A binder for this site must cover a largely helical surface on which hydrophobic side chains lie among acidic and polar groups, burying the former without stranding the latter away from water. The target is a bacterial protein containing a PEP-utilising enzyme mobile domain, and the starting design is a helical minibinder of 94 residues. All structures and binding outcomes described here come from computation, not from experiment.

Target sequence: MSEVGRGQKTYDFGTARGRWVRLEGPDDVLGLMNAGADGLVAVVRDAGATFLGPVFDELAGVVCTGGTIRSHIGIISREYRIPGVVATLLSEEPDEGAEVELDATGPDGVVRLVGR

Starting binder sequence: GRKEFTKGAIEYFKNNKSGNSEALREFLELVKKSDDDREAFFFISLLFAVAIYIGRKDLIEAFRKFLEEVLELDLPEYIKESAEDHLEELKELQ

This is the structural model for those sequences.
Amino acid sequence: MSEVGRGQKTYDFGTARGRWVRLEGPDDVLGLMNAGADGLVAVVRDAGATFLGPVFDELAGVVCTGGTIRSHIGIISREYRIPGVVATLLSEEPDEGAEVELDATGPDGVVRLVGR
Amino acid sequence: GRKEFTKGAIEYFKNNKSGNSEALREFLELVKKSDDDREAFFFISLLFAVAIYIGRKDLIEAFRKFLEEVLELDLPEYIKESAEDHLEELKELQ
């Protein structure tokens, strides 16, 4: 596994794995509801967190490239117990559908590509 | 399930311009009657996504009024904060 991002874990969820999907707006979320959202790690910009509601409780995890653990996305992540990494600096963007791991076992939240 | 419900909502609002207010009143009653905050959050968030997707001015105006009523309800802060964000985004679409 190789590290592709690092930020703030939203809580001590241990580790979580899922398929990487970038969502840019409500249109993408409606499409995701049609195809199903279970097993996905959704990545959003900070402002995009508000449109995740329809699928949020089905996600395997969420990655936000902005925000903080006190922001809306951090609160929802803890409330729904969905593994989350916020304020994430990505050194590499995973391909759509790539298997990633969110790791909260250390002081940071770490995003890794699985099987590369 | 949620998938069939979502498809139905999109189809309804695309085809029933005159029924927007009645439909949104029914959704408001579902939010009020829900004893599951996650269900309430789902309905509010779904309707926002549908309104943006369809993009029609009459639906956006009706949904703005719906959100104003949601803010009057006794709901958890994270849901009210989400509804406020939705309102702000809708104002930017004028």

In the starting model, binder helix 3 lies across the middle of the site, flanked by contacts from helices 1 and 5. Each mutant is compared with the parent sequence, meaning the best design so far. Residues belong to the binder unless identified as the target's.

The first mutant carries R2->K, in helix 1, where the arginine forms a salt bridge with target D57. Predicted binding is essentially unchanged, and the parent sequence stands. Lysine pairs with both D57 and E58 of the target, suggesting that either cation can serve this acidic patch.

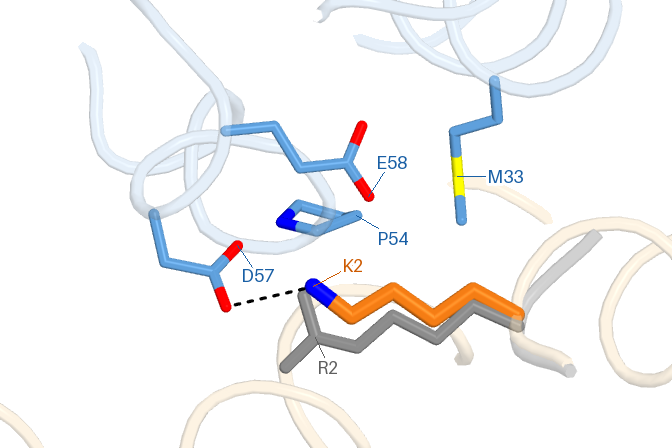
R2->K beside target D57 and E58, with the old side chain gray, the new one orange and the target's residues blue. In every panel, a dashed line is a polar contact in that particular model; some don't hold up in repeat predictions, and the text doesn't count them.

D85->Q and H86->N alter two helix 5 residues that rest against target T50. This mutant is predicted to bind more tightly and becomes the parent sequence. Q85 preserves the packing, while N86 makes a hydrogen bond to the threonine. Neutral amides plausibly suit this small polar residue, although the gain cannot be divided between them.

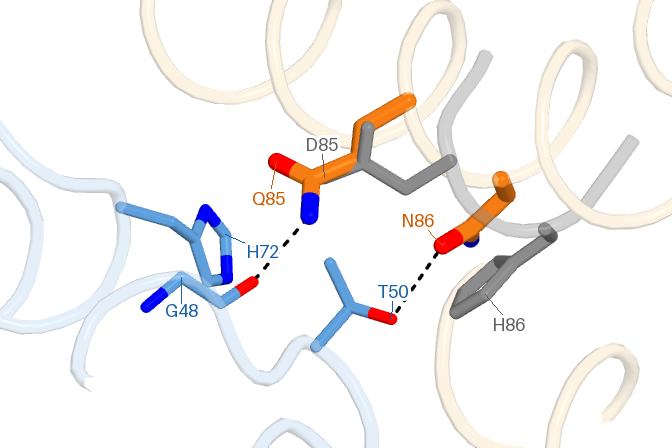
D85->Q and H86->N near target G48, T50 and H72.

In helix 3, R38->E replaces a residue lying against target Y80, and F41->L replaces a ring that contacts target G53, I76 and Y80. The pair is far inferior by the score, and no reliable complex emerges. Leucine may fill the ring's space poorly, and glutamate may be repelled by target E79.

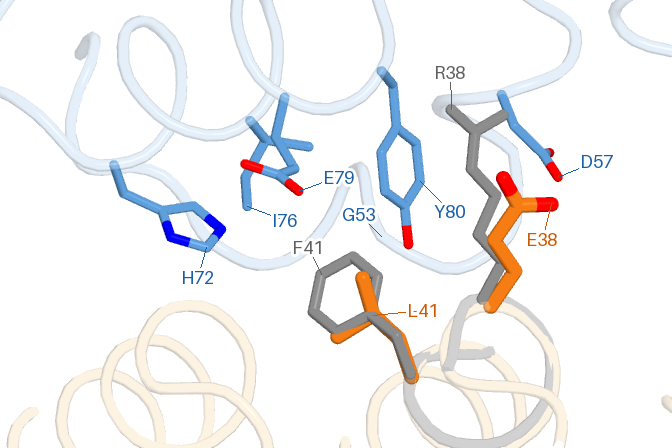
R38->E and F41->L, overlaid on the parent's pose, near target G53, I76, E79 and Y80.

Another mutant combines R38->M and F41->H, at those same contacts, with F42->R and E89->L. F42 covers target M33 and P54, whereas E89 in helix 5 only grazes target T50. Much weaker binding is predicted, with no dependable placement of the binder. Putting polar side chains in place of two adjacent phenylalanines probably spoils the hydrophobic face, but no single substitution can be blamed.

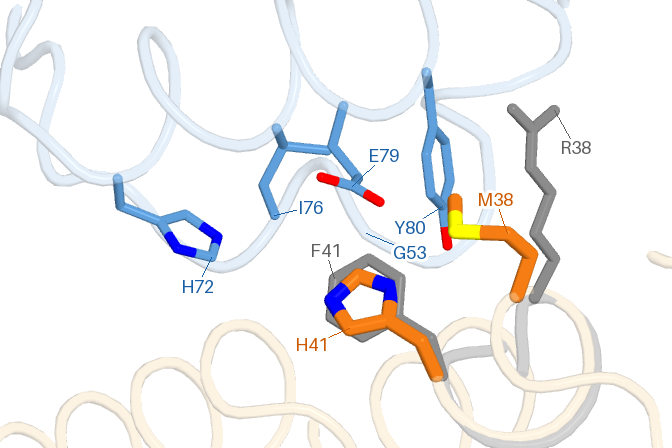
R38->M and F41->H, overlaid on the parent's pose, near target G53, I76 and Y80.

F41->D changes the ring against target G53, I76 and Y80, while F48->Q changes a helix 3 residue at the fringe of target T50. By the score this mutant is greatly inferior, and its binding mode is unresolved. Burying a carboxylate against nonpolar groups should be costly, and losing F48 may also disturb the binder's own packing.

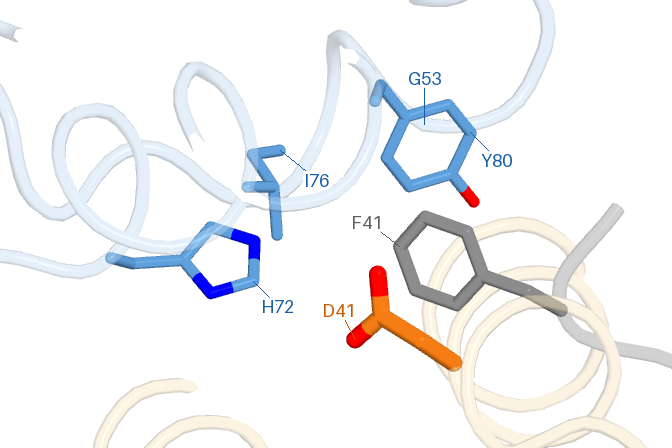
F41->D near target G53, H72, I76 and Y80.

In helix 1, R2->D alters the partner of target D57, and T6->I alters a residue resting on target M33. The mutant is predicted to bind far more weakly and finds no convincing position. Charge reversal is a likely cause, since it sets one aspartate near another, though the isoleucine may contribute.

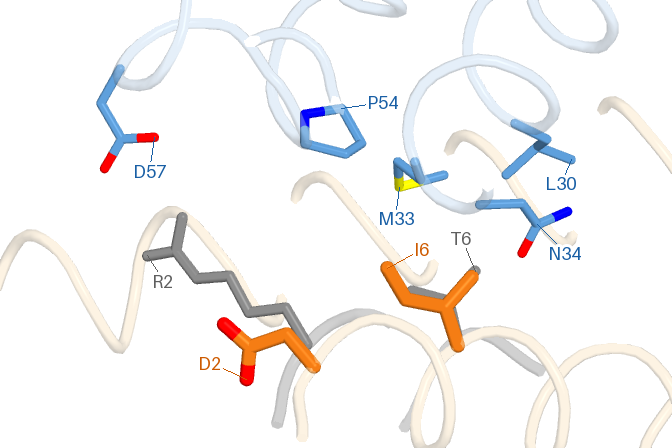
R2->D and T6->I near target M33, P54 and D57.

F41->L is next paired with E89->A, changing the contact with target G53, I76 and Y80 and a marginal one with target T50. The result is strongly inferior by the score, without a trustworthy pose. Both mutants containing L41 thus fare badly, which suggests, without isolating the effect, that hydrophobicity cannot replace a broad, flat ring here.

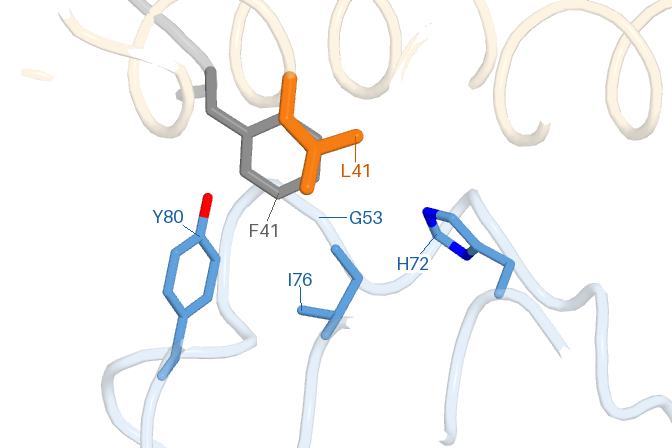
F41->L near target G53, H72, I76 and Y80.

K3->F changes a helix 1 lysine that lies along target N34 and hydrogen bonds to its backbone. The score hardly distinguishes mutant from parent, so lysine stays. The ring contacts target M33 and N34, and this added packing may offset the lost hydrogen bond.

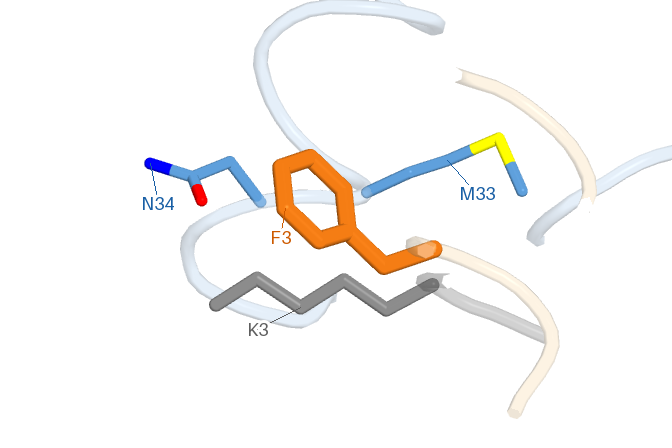
K3->F beside target M33 and N34.

R2->Q is combined with I10->A, also in helix 1. The arginine pairs with target D57, and the isoleucine only brushes target L30. Predicted binding is much weaker, and the model cannot place the binder with confidence. Glutamine cannot form the salt bridge that arginine and lysine share, although shortening I10 could also loosen the helix.

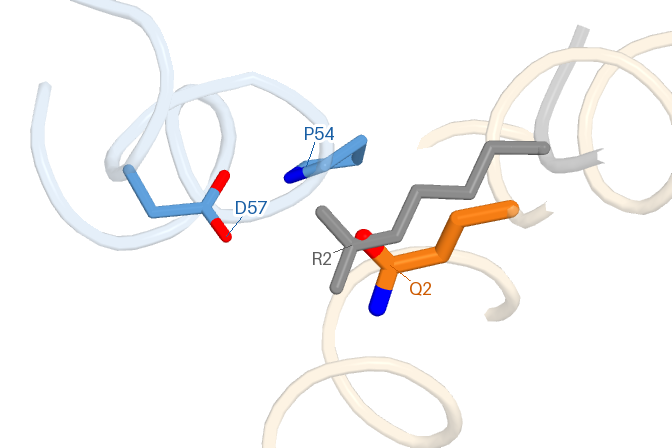
R2->Q near target P54 and D57.

The next mutant carries R2->K, K3->L, V50->Y and Y78->I. R2 and K3 contact target D57 and N34, respectively, and V50 in helix 3 meets target L30. Y78 in helix 5 lies against target I76, E79 and Y80, hydrogen bonding to the last. This combination is far inferior by the score and yields no credible complex. Since R2->K is tolerated alone, suspicion falls on the others, perhaps crowding at position 50 or loss of the ring at 78.

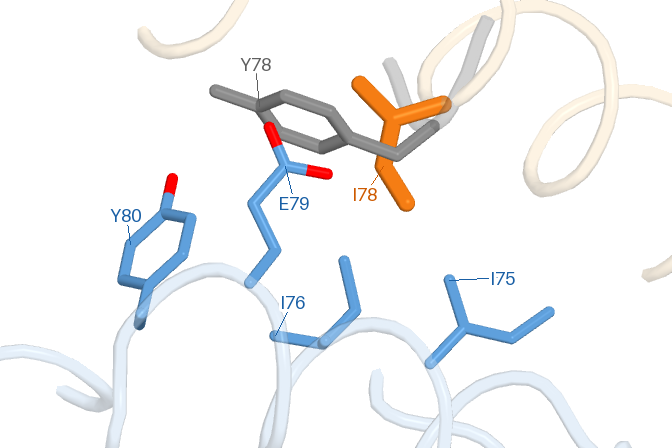
Y78->I near target I75, I76, E79 and Y80.

L46->Q and F48->Y both lie in helix 3, where the leucine contacts target M33 and the phenylalanine scarcely reaches target T50. The mutant is predicted to bind far more weakly, with its orientation left uncertain. An amide is probably a poor partner for methionine, though the tyrosine's hydroxyl may also be hard to accommodate.

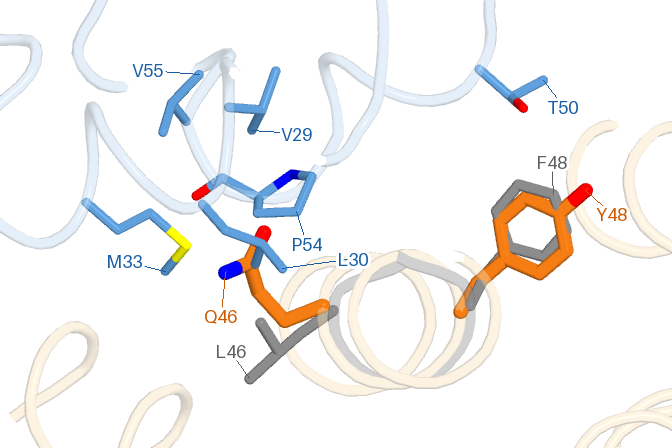
L46->Q and F48->Y, overlaid on the parent's pose, near target L30, M33, T50 and P54.

Y78->F removes the hydroxyl from the residue that contacts target I76, E79 and Y80 and hydrogen bonds to that tyrosine. It proves superior by the score and is carried forward. The ring keeps all three neighbors without the hydrogen bond, while binder E81 gains a hydrogen bond to target H72 and packing against target H72 and I75. The smaller ring substituent may allow helix 5 to settle more favorably.

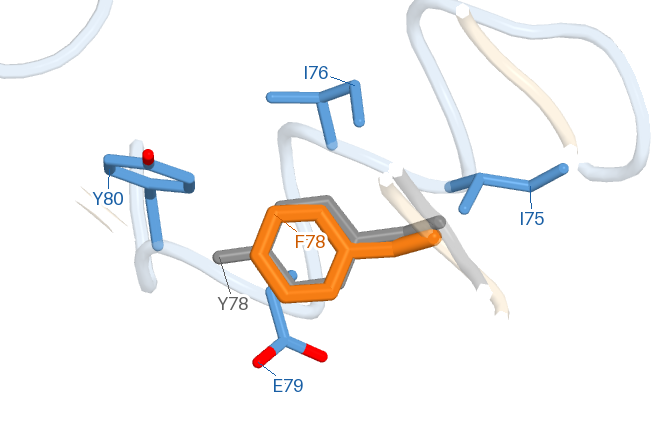
Y78->F beside target I75, I76, E79 and Y80.

T6->V, R38->Y, A49->F and E89->T are then introduced together. In the current parent, T6 touches target M33, and R38 hydrogen bonds to the backbone of target E79 while resting on target Y80. A49 in helix 3 barely reaches target P26, L30 and P54, and E89 now hydrogen bonds to target T50. Much weaker binding is predicted. F49 reaches target P26, V29, F51 and P54, V6 adds target P54, and Y38 touches only target E79, while T89 has no stable partner. The binder shifts, separating F41 from target G53 and F42 from target M33. An oversized ring at 49 could explain this, though the lost hydrogen bonds may matter too.

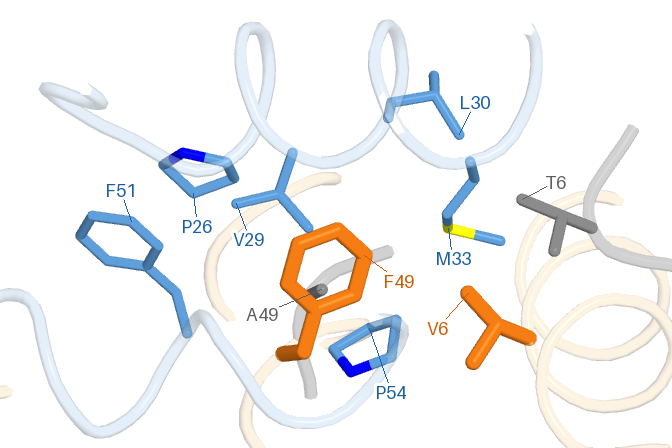
A49->F and T6->V near target P26, V29, M33, F51 and P54.

R38->H alone alters the residue that bonds to the backbone of target E79 and leans on target Y80. Predicted binding stays about level, and arginine is retained. Histidine also hydrogen bonds to target E79 and contacts target Y80, so it appears to fill the same role. Elsewhere, F41 gains contact with target H72 as E89 loses packing on target T50.

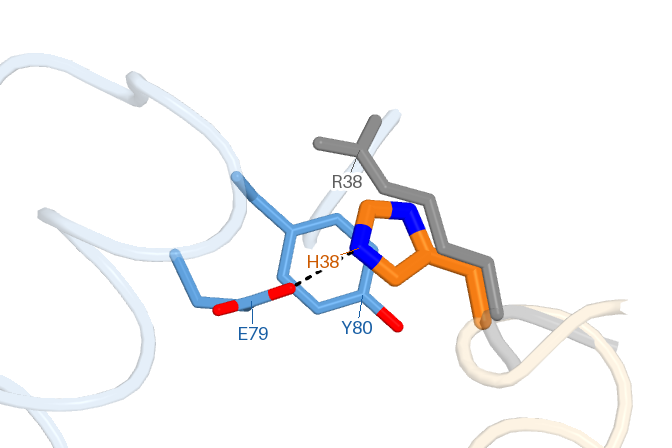
R38->H beside target E79 and Y80.

In helix 5, S82->V replaces a serine just within reach of target T50 and H72, and E89->V replaces a hydrogen-bonding partner of target T50. The mutant is far inferior by the score. V82 contacts target H72, but V89 makes no lasting contact, E81 loses target H72, and F42 loses target M33. New packing by F78 and Q85 apparently cannot compensate for the broken polar interactions.

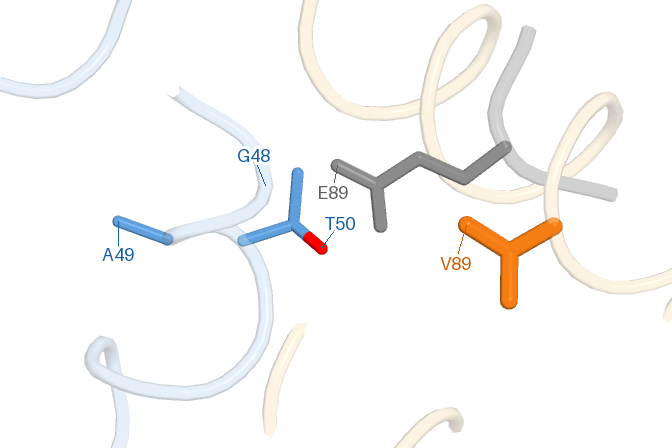
E89->V near target G48, A49 and T50.

K7->E changes a helix 1 residue now only skimming target N34, and A49->V enlarges the alanine that barely meets target P26, L30 and P54. This mutant is predicted to bind much more tightly and becomes the parent sequence. V49 packs against all three and target F51, and I10 gains contact with target L30, whereas E7 remains peripheral. The contacts point to valine filling a hydrophobic hollow without the displacement seen in the F49 mutant, although neither substitution is tested alone.

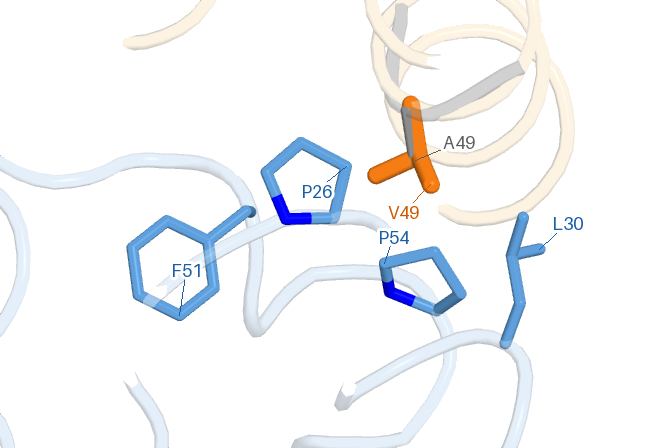
A49->V among target P26, L30, F51 and P54.

V50->I, I52->L and Y53->H in helix 3 are combined with S82->L. V50 now has no persistent target contact, I52 touches target P26, Y53 lies against target D27 and L30, and S82 grazes target T50 and H72. The mutant is superior by the score, and all four substitutions are kept. H53 hydrogen bonds to target D27 while still covering target L30, L52 retains target P26, and I50 stays clear of the target. L82 packs on target T50 and H72, which also gain contacts from F48 and F41, respectively. The added hydrogen bond and fuller packing may both help.

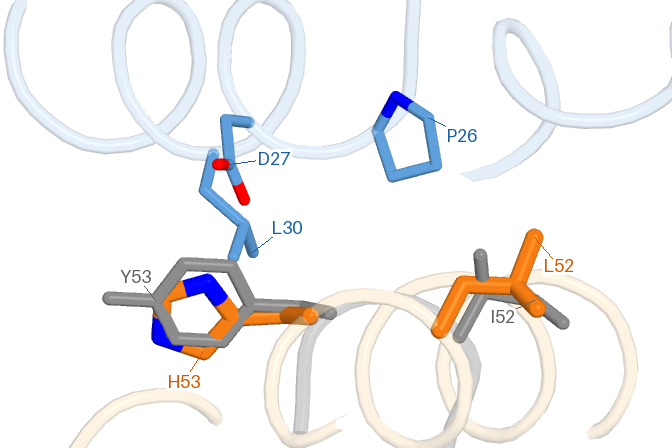
Y53->H and I52->L beside target P26, D27 and L30.

F48->H replaces the ring that now rests on target T50. Predicted binding is nearly the same, so phenylalanine remains. Histidine hydrogen bonds to the threonine, and F78 and L82 reach target I75, but F41 loses target G53 and H72. R38 moves its hydrogen bond from the backbone of target E79 to that of target Y80. These gains and losses seem to cancel.

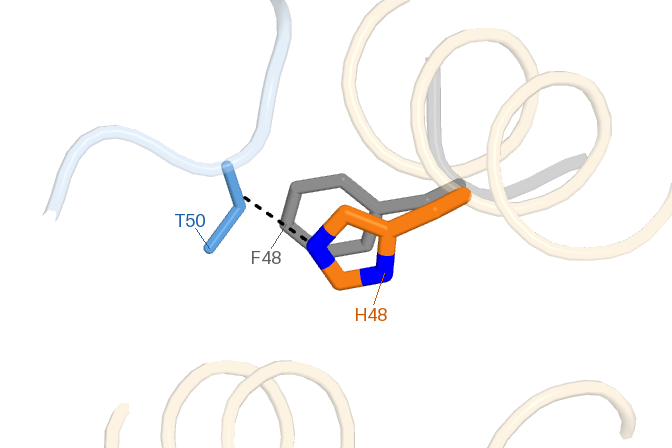
F48->H beside target T50.

The best design therefore carries K7->E, A49->V, V50->I, I52->L, Y53->H, Y78->F, S82->L, D85->Q and H86->N. It is predicted to bind far more tightly than the starting design, through a confidently modelled interface.

Final binder sequence: GRKEFTEGAIEYFKNNKSGNSEALREFLELVKKSDDDREAFFFISLLFVIALHIGRKDLIEAFRKFLEEVLELDLPEFIKELAEQNLEELKELQ

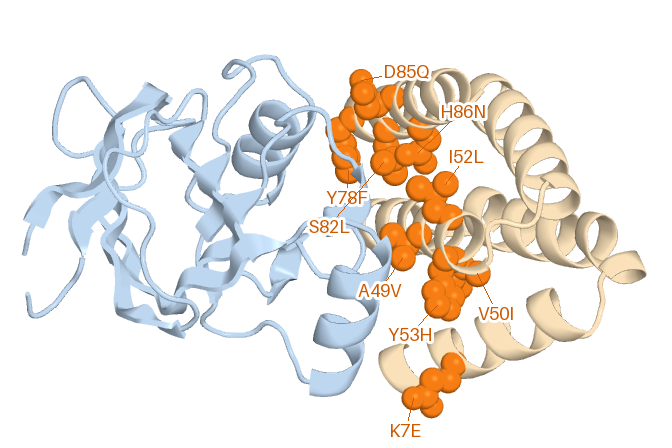
The whole final complex, with the target pale blue, the binder pale orange and side chains that differ from the start as orange spheres.

The predictions favor a hydrophobic center on helix 3. It comprises phenylalanine at 41 against target G53, I76 and Y80, nonpolar residues at 42 and 46 over target M33 and P54, and a modest branched side chain at 49 among target P26, L30, F51 and P54. Helix 5 extends this surface with phenylalanine, preferred to tyrosine, at 78, and with leucine at 82.

Around that center, the favored designs keep a cation at 2 for target D57, histidine at 53 for target D27, and E81 for target H72. Q85, N86 and E89 supply hydrogen bonds around target G48 and T50. Positions 3, 38 and 48 each accept an alternative that preserves contact. Although the evidence comes from combined substitutions, the predictions argue against losing the ring at 41, placing polar groups at 42 or 46, overfilling 49, removing the positive charge at 2, or shortening E89.